Changing a nanobody's interface with a Coprobacillaceae DUF3592 protein

The most distinctive residue at this site was a lysine on one of the target's strands, cradled by hydrogen bonds from the backbone of the nanobody's CDR3 loop. The target was a DUF3592 domain-containing protein from Coprobacillaceae. All the structures here were predicted, and every shift in binding was calculated from them rather than measured.

Target sequence: MTETTGSIINIVNTGQVITLTVKYIVDHHVYSFKEEAVLKPARQLLLFKSKRKVPVLGTLRVGQEVTVYYDEKHPSTAYLKDNAR

Starting nanobody: QLQLVESGGGLVQAGGSLRLSCTASGSSFAMGWFRQGPGKEREFVAYIYLISGRTYYADSVKGRFTISRDNAKNTLYLQMNSLKSEDTAVYYCAAYSMSEGDDVVWGKGTRVTVSS

Here is the predicted structure of the unmutated complex.
């Protein structure tokens, strides 16, 4: 796997799932993929129980640049760096 | 709508320098330059990611061409040094689209002629 820079071009939040669309460039060709943002529990010291979850990637926005790992032999096969617990 | 206006093309002697400009009206995640020489297919020259400033170059231009962006002016530049006759081409500004249906938006092109 090789790393490159990608950009989040769309975020779809259904309330249960956050789906990211990411574009990236390999050898001047544009590729894209969709990936669910992995979530973690939000930490709030004023509440002992919190149901709120936040992306492990931090605050997500359209236009944000992210690190993408892709397969050199099949560049359309890719995923986000650090989108895991 | 993303629109691109190029400028800076012209006639220059081999060994000379030229700077191309492209002003963008809209959003993209990266911008770049392609060129098409006489009787050739359009080929990649360079691109730059707009937030990080990370750059990529074709091997044929590495060390001679520099891509850059002025974020305040929303303007892309290509500084071309040590020009060769092989660099004679129409140079196209390109923007890498934020839209899922489109990949690249092209400018109209600016002609560069390198004379011996």
């Amino acid at each position: 796997m090789t790393e490159t820079t990608g950009s989040i071009i769309n975020i779809v939040n259904t309330g249960q799932v956050i789906t990211l669309t990411v574009k990236y460039i390999v050898d001047h060709h544009v590729y894209s993929f969709k990936e669910e943002a992995v979530l973690k529990p939000a930490r709030q010291l004023l509440l002992f129980k919190s149901k709120r979850k936040v992306p492990v990637l931090g605050t997500l926005r359209v236009g944000q640049e992210v690190t993408v790992y892709y397969d050199e032999k099949h560049p359309s096969t890719a995923y986000l760096k650090d989108n895991a617990r | 709508q993303l629109q691109l206006v190029e400028s800076g093309g012209g006639l220059v002697q081999a060994g000379g320098s030229l700077r191309l400009s492209c002003t963008a009206s809209g959003s993209s995640f990266a911008m770049g330059w392609f060129r098409q020489g006489p009787g050739k297919e359009r080929e990649f020259v360079a691109y730059i990611y707009l937030i990080s400033g990370r750059t990529y170059y074709a091997d044929s231009v590495k060390g001679r061409f520099t891509i850059s962006r002025d974020n305040a002016k929303n303007t892309l530049y290509l500084q071309m040094n040590s020009l060769k006759s092989e660099d004679t081409a129409v140079y196209y500004c390109a923007a890498y689209s934020m839209s899922e249906g489109d990949d690249v938006v092209w400018g109209k092109g600016t002609r560069v002629t390198v004379s011996s």

Numbering runs sequentially along each chain and follows no antibody scheme. The lysine was target K23, and the backbone around it belonged to binder S97, S99 and D102. Nearby, target I25 lay against binder F29, Y47, Y49 and Y96, while CDR2 met target T5 and E65. Each variant was built on and compared with the best design so far, which I call the template.

1. Y49M+R54K was favored by the calculation over the starting design. Binder Y49 had rested against target T5, I25 and E65 and hydrogen bonded to the backbone of T5 and I25. Methionine gave up those bonds and lay along T5, G6 and E65, while binder K54 kept arginine's hydrogen bond to T5. A flexible side chain may have fitted this surface better than a rigid ring, although the pair could not be separated. Both changes entered the template.

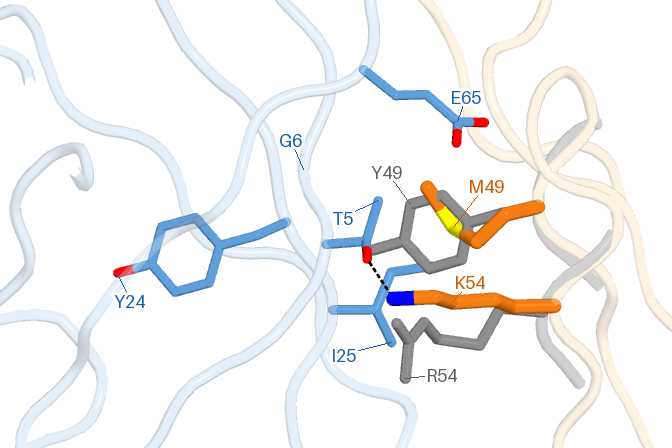
Y49M+R54K beside target T5, G6, Y24, I25 and E65, with old side chains in gray, new ones in orange and target residues in blue. Dashes in these pictures mark polar contacts in a single prediction; the text follows the consensus of the predictions, so the two can differ.

2. S52H+M98V was predicted to bind much more weakly. Histidine preserved serine's hydrogen bonds to target E65, and the backbone of binder L50 gained one. In CDR3, however, M98 had leaned on target I9, whereas valine only grazed I9 and K23, and binder E100 stopped packing against target T21. The shorter reach of valine is a plausible cause, though histidine may have contributed. The template stayed as it was.

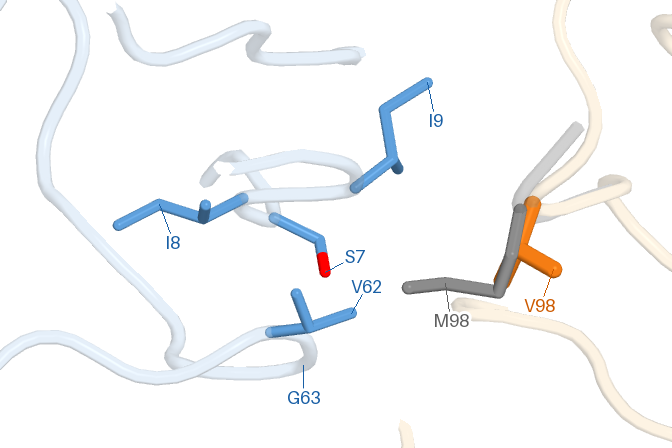
M98V with target S7, I8, I9, V62 and G63.

3. I51G+K54R left computed binding about the same. Glycine lost isoleucine's packing against target E65 but retained the backbone hydrogen bond, and arginine bonded to target T5 just as lysine had. This suggested that the bulk of binder I51 added little. Neither change was kept.

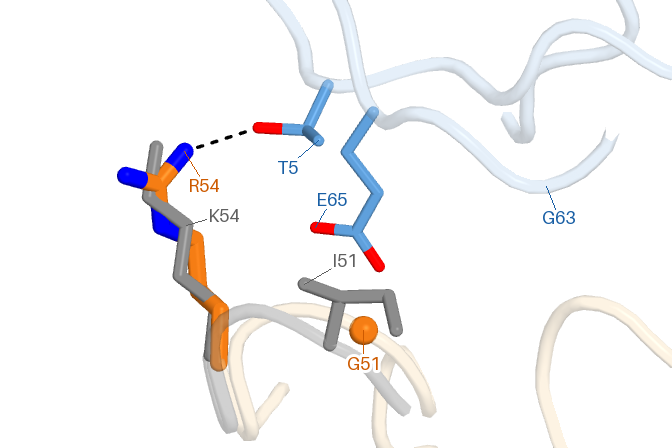
I51G+K54R with target T5, G63 and E65.

4. S52F+S99N was computed to be unfavorable. Phenylalanine replaced serine's side-chain hydrogen bond to target E65 with packing, and a nonpolar ring is generally a poor partner for a carboxylate. Asparagine kept the backbone bond to target K23. Elsewhere, binder L50 gained a backbone bond to E65, but binder D103 lost a salt bridge that it made with K23 in the template. Either the ring or the lost bridge could have mattered, and the variant was dropped.

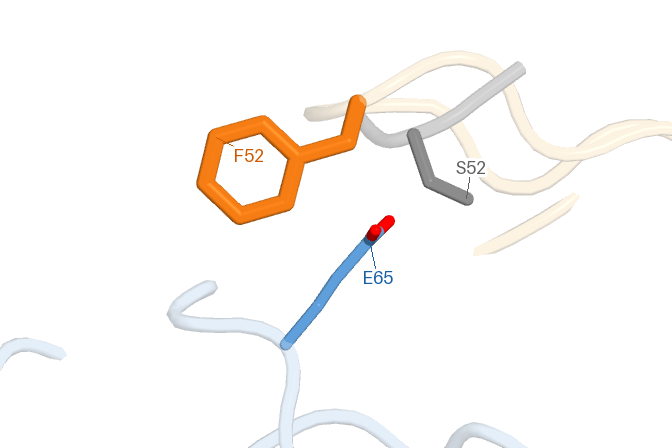
S52F next to target E65.

5. With I51A+D102V, computed binding went up. Alanine retained both the packing and the backbone hydrogen bond to target E65, and valine held target K23 through its backbone as aspartate had. A negative charge at binder position 102 was evidently dispensable, even beside a lysine. The unchanged contacts did not explain the gain. Both changes were carried forward.

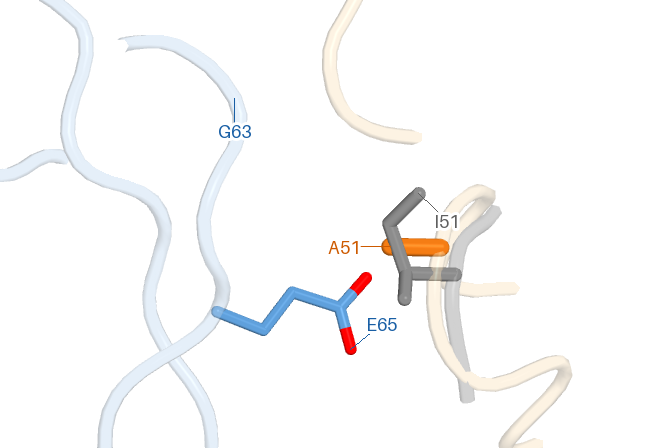
I51A with target G63 and E65.

6. Y96M+S97Y was disfavored by the calculation. Methionine still touched target I25 and V30, the new tyrosine kept the backbone bond to target K23, and binder E100 even gained a hydrogen bond to target T21. No lost contact accounted for the result. Perhaps a ring at 96 covered the hydrophobic patch better, or position 97 had little room for one. The template was retained.

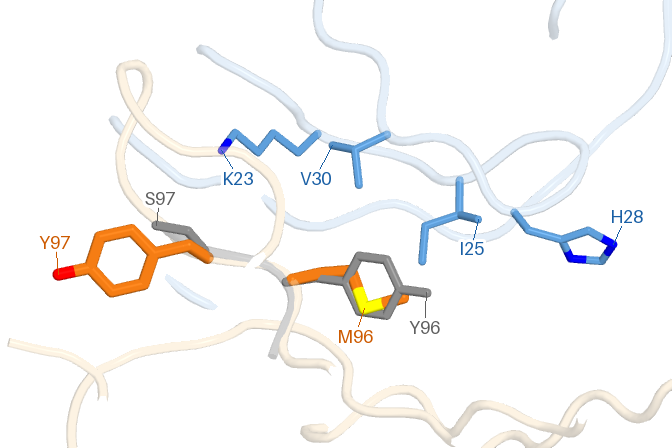
Y96M+S97Y with target K23, I25, H28 and V30.

7. A51G+S97A made essentially no difference to predicted binding. Glycine gave up alanine's packing against target E65, but the backbone bonds from binder 51 to E65 and from binder 97 to target K23 survived. The serine hydroxyl therefore seemed unnecessary, as one might expect for a residue that works through its main chain. The pair was not adopted.

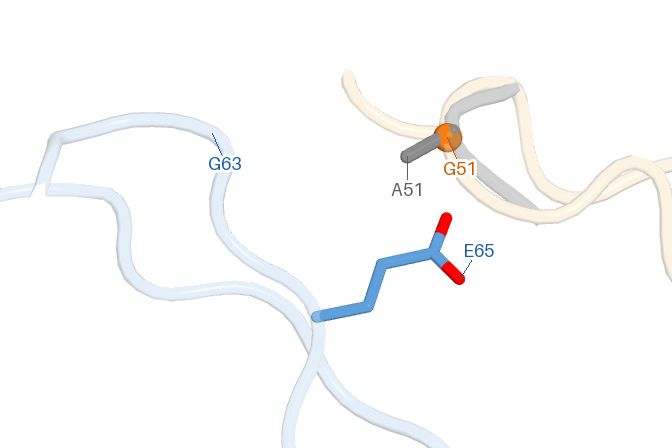
A51G with target G63 and E65.

8. Y56F+Y96D sent computed binding sharply down. In the template, binder Y56 only brushed target T4 and T5, while binder Y96 covered target I25 and V30. The variant could not be placed reliably on the target, so its contacts were unknown. Aspartate was the likelier culprit, since burying a charge against hydrocarbon is costly, but it was not tested alone. Both tyrosines stayed in the template.

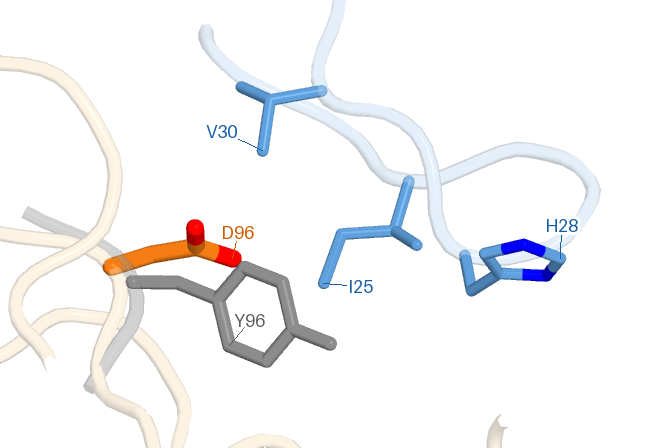
Y96D, with the variant laid onto the template's pose, beside target I25, H28 and V30.

9. K54R+S99R was computed to be roughly neutral. Binder K54 by now made only marginal contact with target T5, and arginine restored a hydrogen bond there. Binder R99 kept serine's backbone bond to target K23, and binder E100 gained a hydrogen bond to target T21. Such additions may yield little when they merely replace bonds to water. The template did not change.

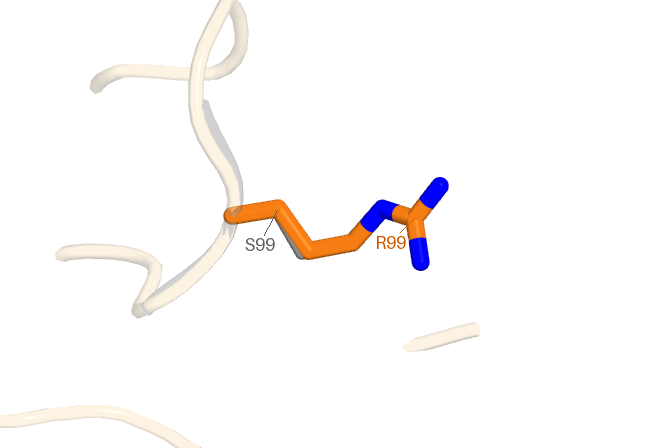
S99R, with no target residue close enough to be drawn.

10. K54R+S99E was predicted to bind about as tightly as the template. The same bonds to target T5 and T21 appeared, and glutamate also held target K23 through its backbone. Since opposite charges at binder position 99 gave similar results on the same background, that side chain probably contributed little to the interface. This variant was also set aside.

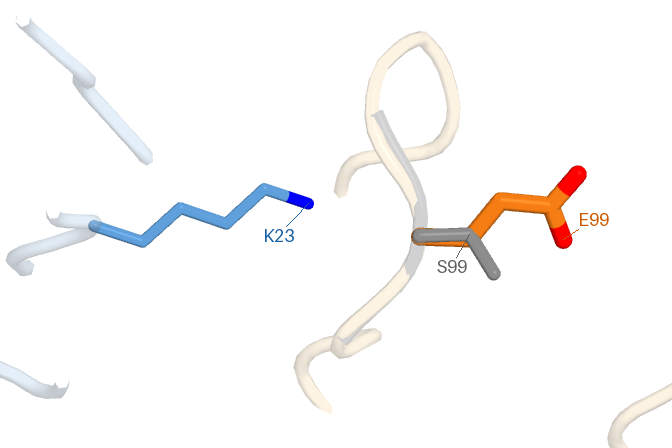
S99E near target K23.

11. For M98V+E100T, computed binding went down. This time valine maintained the packing against target I9. Binder E100 had lain against target T21 and formed a salt bridge with target K34, whereas the shorter, uncharged threonine found no lasting contact. Losing the glutamate was the most visible explanation, but M98V had also been part of variant 2 and could have shared the blame. Neither change went forward.

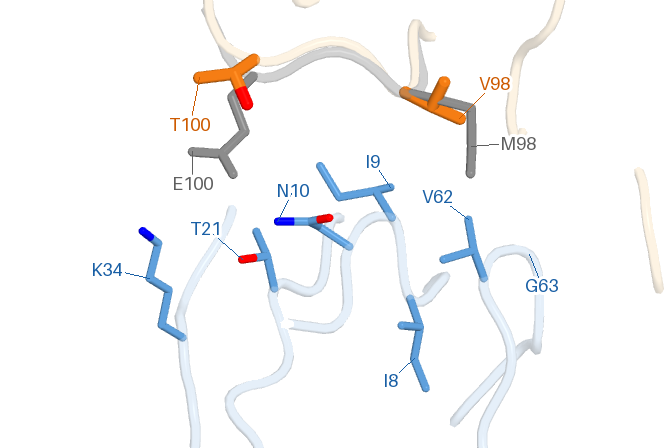
M98V+E100T with target I8, I9, N10, T21, K34, V62 and G63.

12. A30R+Y56L was strongly disfavored by the calculation. Binder A30 had only skimmed target I25, and binder Y56 had done the same with target T4 and T5. No trustworthy arrangement of the new complex emerged. A long, charged arginine may have crowded the area around I25, or Y56 may have supported the binder's own shape, as both variants that replaced it lacked a reliable pose. The template was kept.

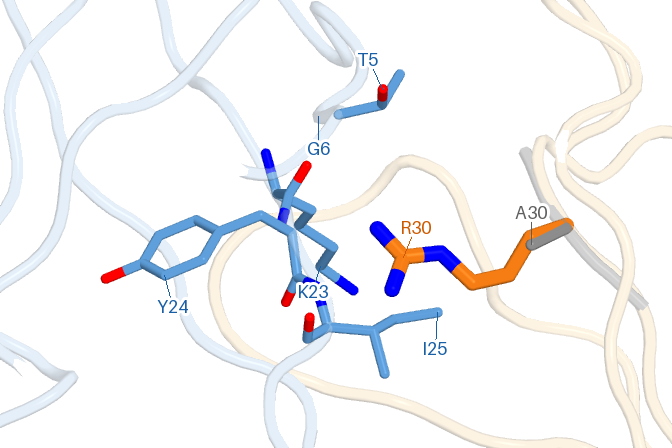
A30R, with the variant laid onto the template's pose, near target T5, G6, K23, Y24 and I25.

13. M49R+A51G was predicted to bind more weakly. Arginine still lay against target T5 and E65, lost methionine's contact with G6, and added a hydrogen bond to target S7 and a salt bridge with E65. Meanwhile, binder position 51 lost both its packing and its backbone bond to E65. Glycine had kept that bond in variants 3 and 7, so arginine may have disturbed the loop's fit despite its attractive new contacts. The pair was rejected.

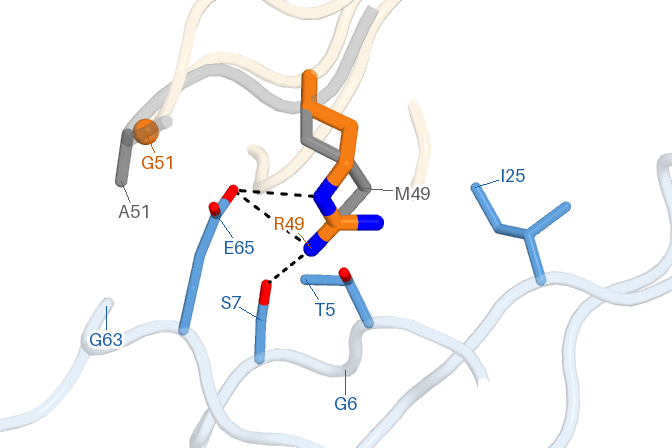
M49R+A51G with target T5, G6, S7, I25, G63 and E65.

14. F29L+L50M was computed to be highly unfavorable. Binder F29 had spanned target S7, K23 and I25, while leucine met K23, Y24 and I25. Methionine lost the faint contact of binder L50 with target E65. Binder Y47 and Y96 gained contacts with target H28, but M49 came away from E65, and A51 and S52 lost their backbone bonds to it. It looked as though the nanobody had shifted, possibly because leucine could not fill the ring's place. Neither change was retained.

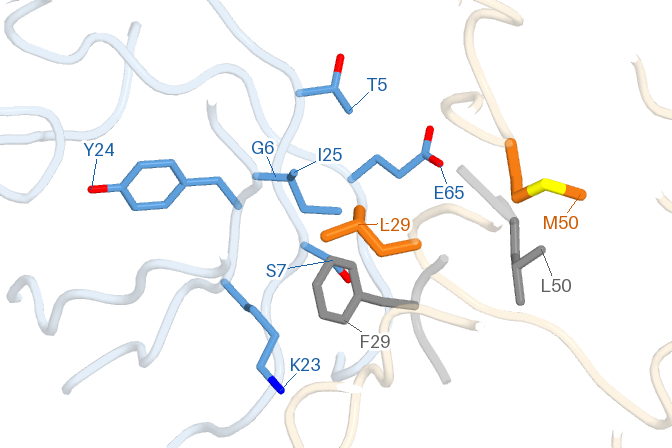
F29L+L50M with target T5, G6, S7, K23, Y24, I25 and E65.

15. After S52G+K54D, computed binding held about level. Glycine lost serine's side-chain bond to target E65 but kept the backbone one, and aspartate hydrogen bonded to target T5, which lysine had scarcely reached. Together with variants 2 and 4, this hinted that small size mattered more than the hydroxyl at binder position 52, although the two changes could have offset each other. The template remained in place.

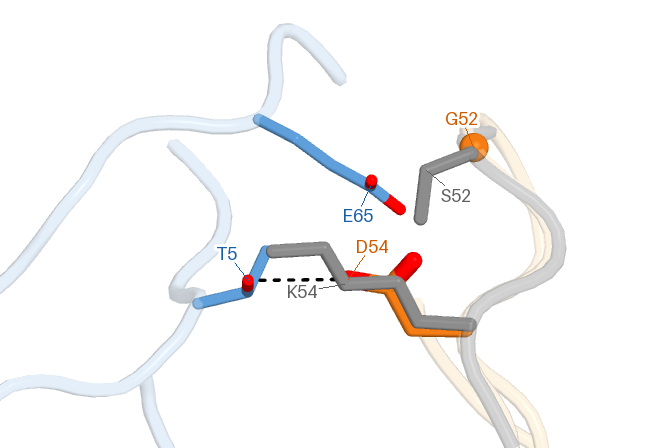
S52G+K54D with target T5 and E65.

16. L50W+V104I was predicted to bind more tightly. Tryptophan, like leucine, made only glancing contact with target E65. Isoleucine lightly touched target H28 as well as V30, which valine had already brushed. These contacts were too faint to explain the gain or assign it to either change, though the larger side chains may have steadied the binder's loops. Both joined the template.

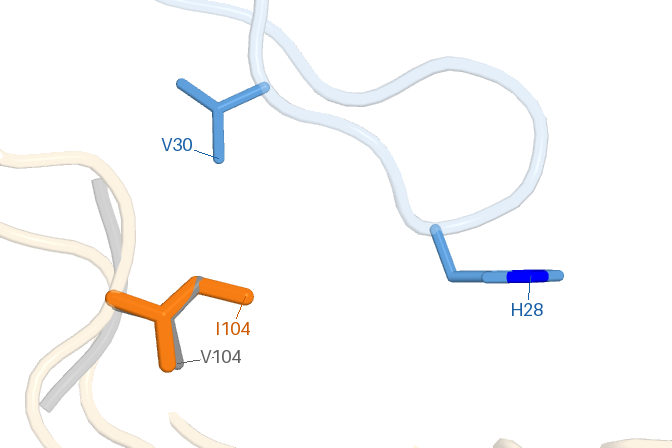
V104I with target H28 and V30.

17. F29M+S97D produced a large fall in computed binding. Methionine touched the same target residues as phenylalanine (S7, K23 and I25), aspartate kept the backbone bond to K23, and binder E100 gained a hydrogen bond to target T21. The contacts thus offered no explanation. As in variant 14, the flat ring at 29 may have been missed, or a carboxylate at 97 may have been costly to bury. The variant was discarded.

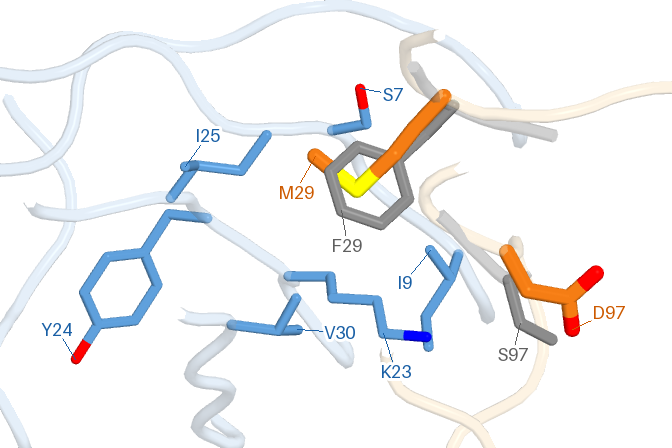
F29M+S97D with target S7, I9, K23, Y24, I25 and V30.

The best design overall was variant 16, which carried Y49M+L50W+I51A+R54K+D102V+V104I. It was predicted to bind much more tightly than the starting nanobody, and its interface was modelled with confidence.

Final sequence: QLQLVESGGGLVQAGGSLRLSCTASGSSFAMGWFRQGPGKEREFVAYIMWASGKTYYADSVKGRFTISRDNAKNTLYLQMNSLKSEDTAVYYCAAYSMSEGVDIVWGKGTRVTVSS

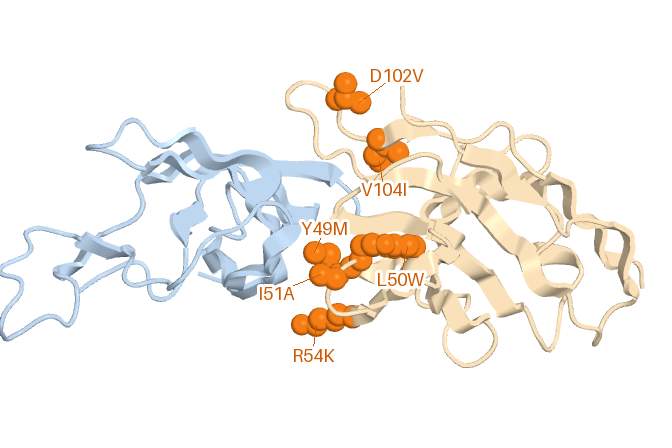
The whole final complex, with the target in pale blue, the binder in pale orange and the side chains that differ from the start as orange spheres.

Against this target, the predictions favored aromatic cover for the patch around I25, H28 and V30. Binder F29, Y47 and Y96 surrounded I25, with Y96 also reaching V30, while F34 and F44 met H28. Every variant that replaced F29 or Y96 lost computed binding, though always alongside a second change, and the other three rings were never varied.

Target K23 and E65 were held largely by binder backbone, from positions 97, 99 and 102 and from 51 and 52, respectively. The calculation favored designs with small residues at 51, 52 and 97, accepted valine at 102, and tolerated either charge at 54 and 99. Its preferred design also had methionine at 49 against target T5 and E65, methionine at 98 against target I9, glutamate at 100 paired with target K34, and larger hydrophobic residues at the peripheral positions 50 and 104.

With the caveat that all changes came in pairs, the predictions argued against removing the rings at binder 29 and 96, putting arginine at 30 or 49, adding bulk at 52, adding bulk or negative charge at 97, shortening 98 or 100, and replacing Y56. An extra hydrogen bond or salt bridge was not by itself a sign of tighter predicted binding.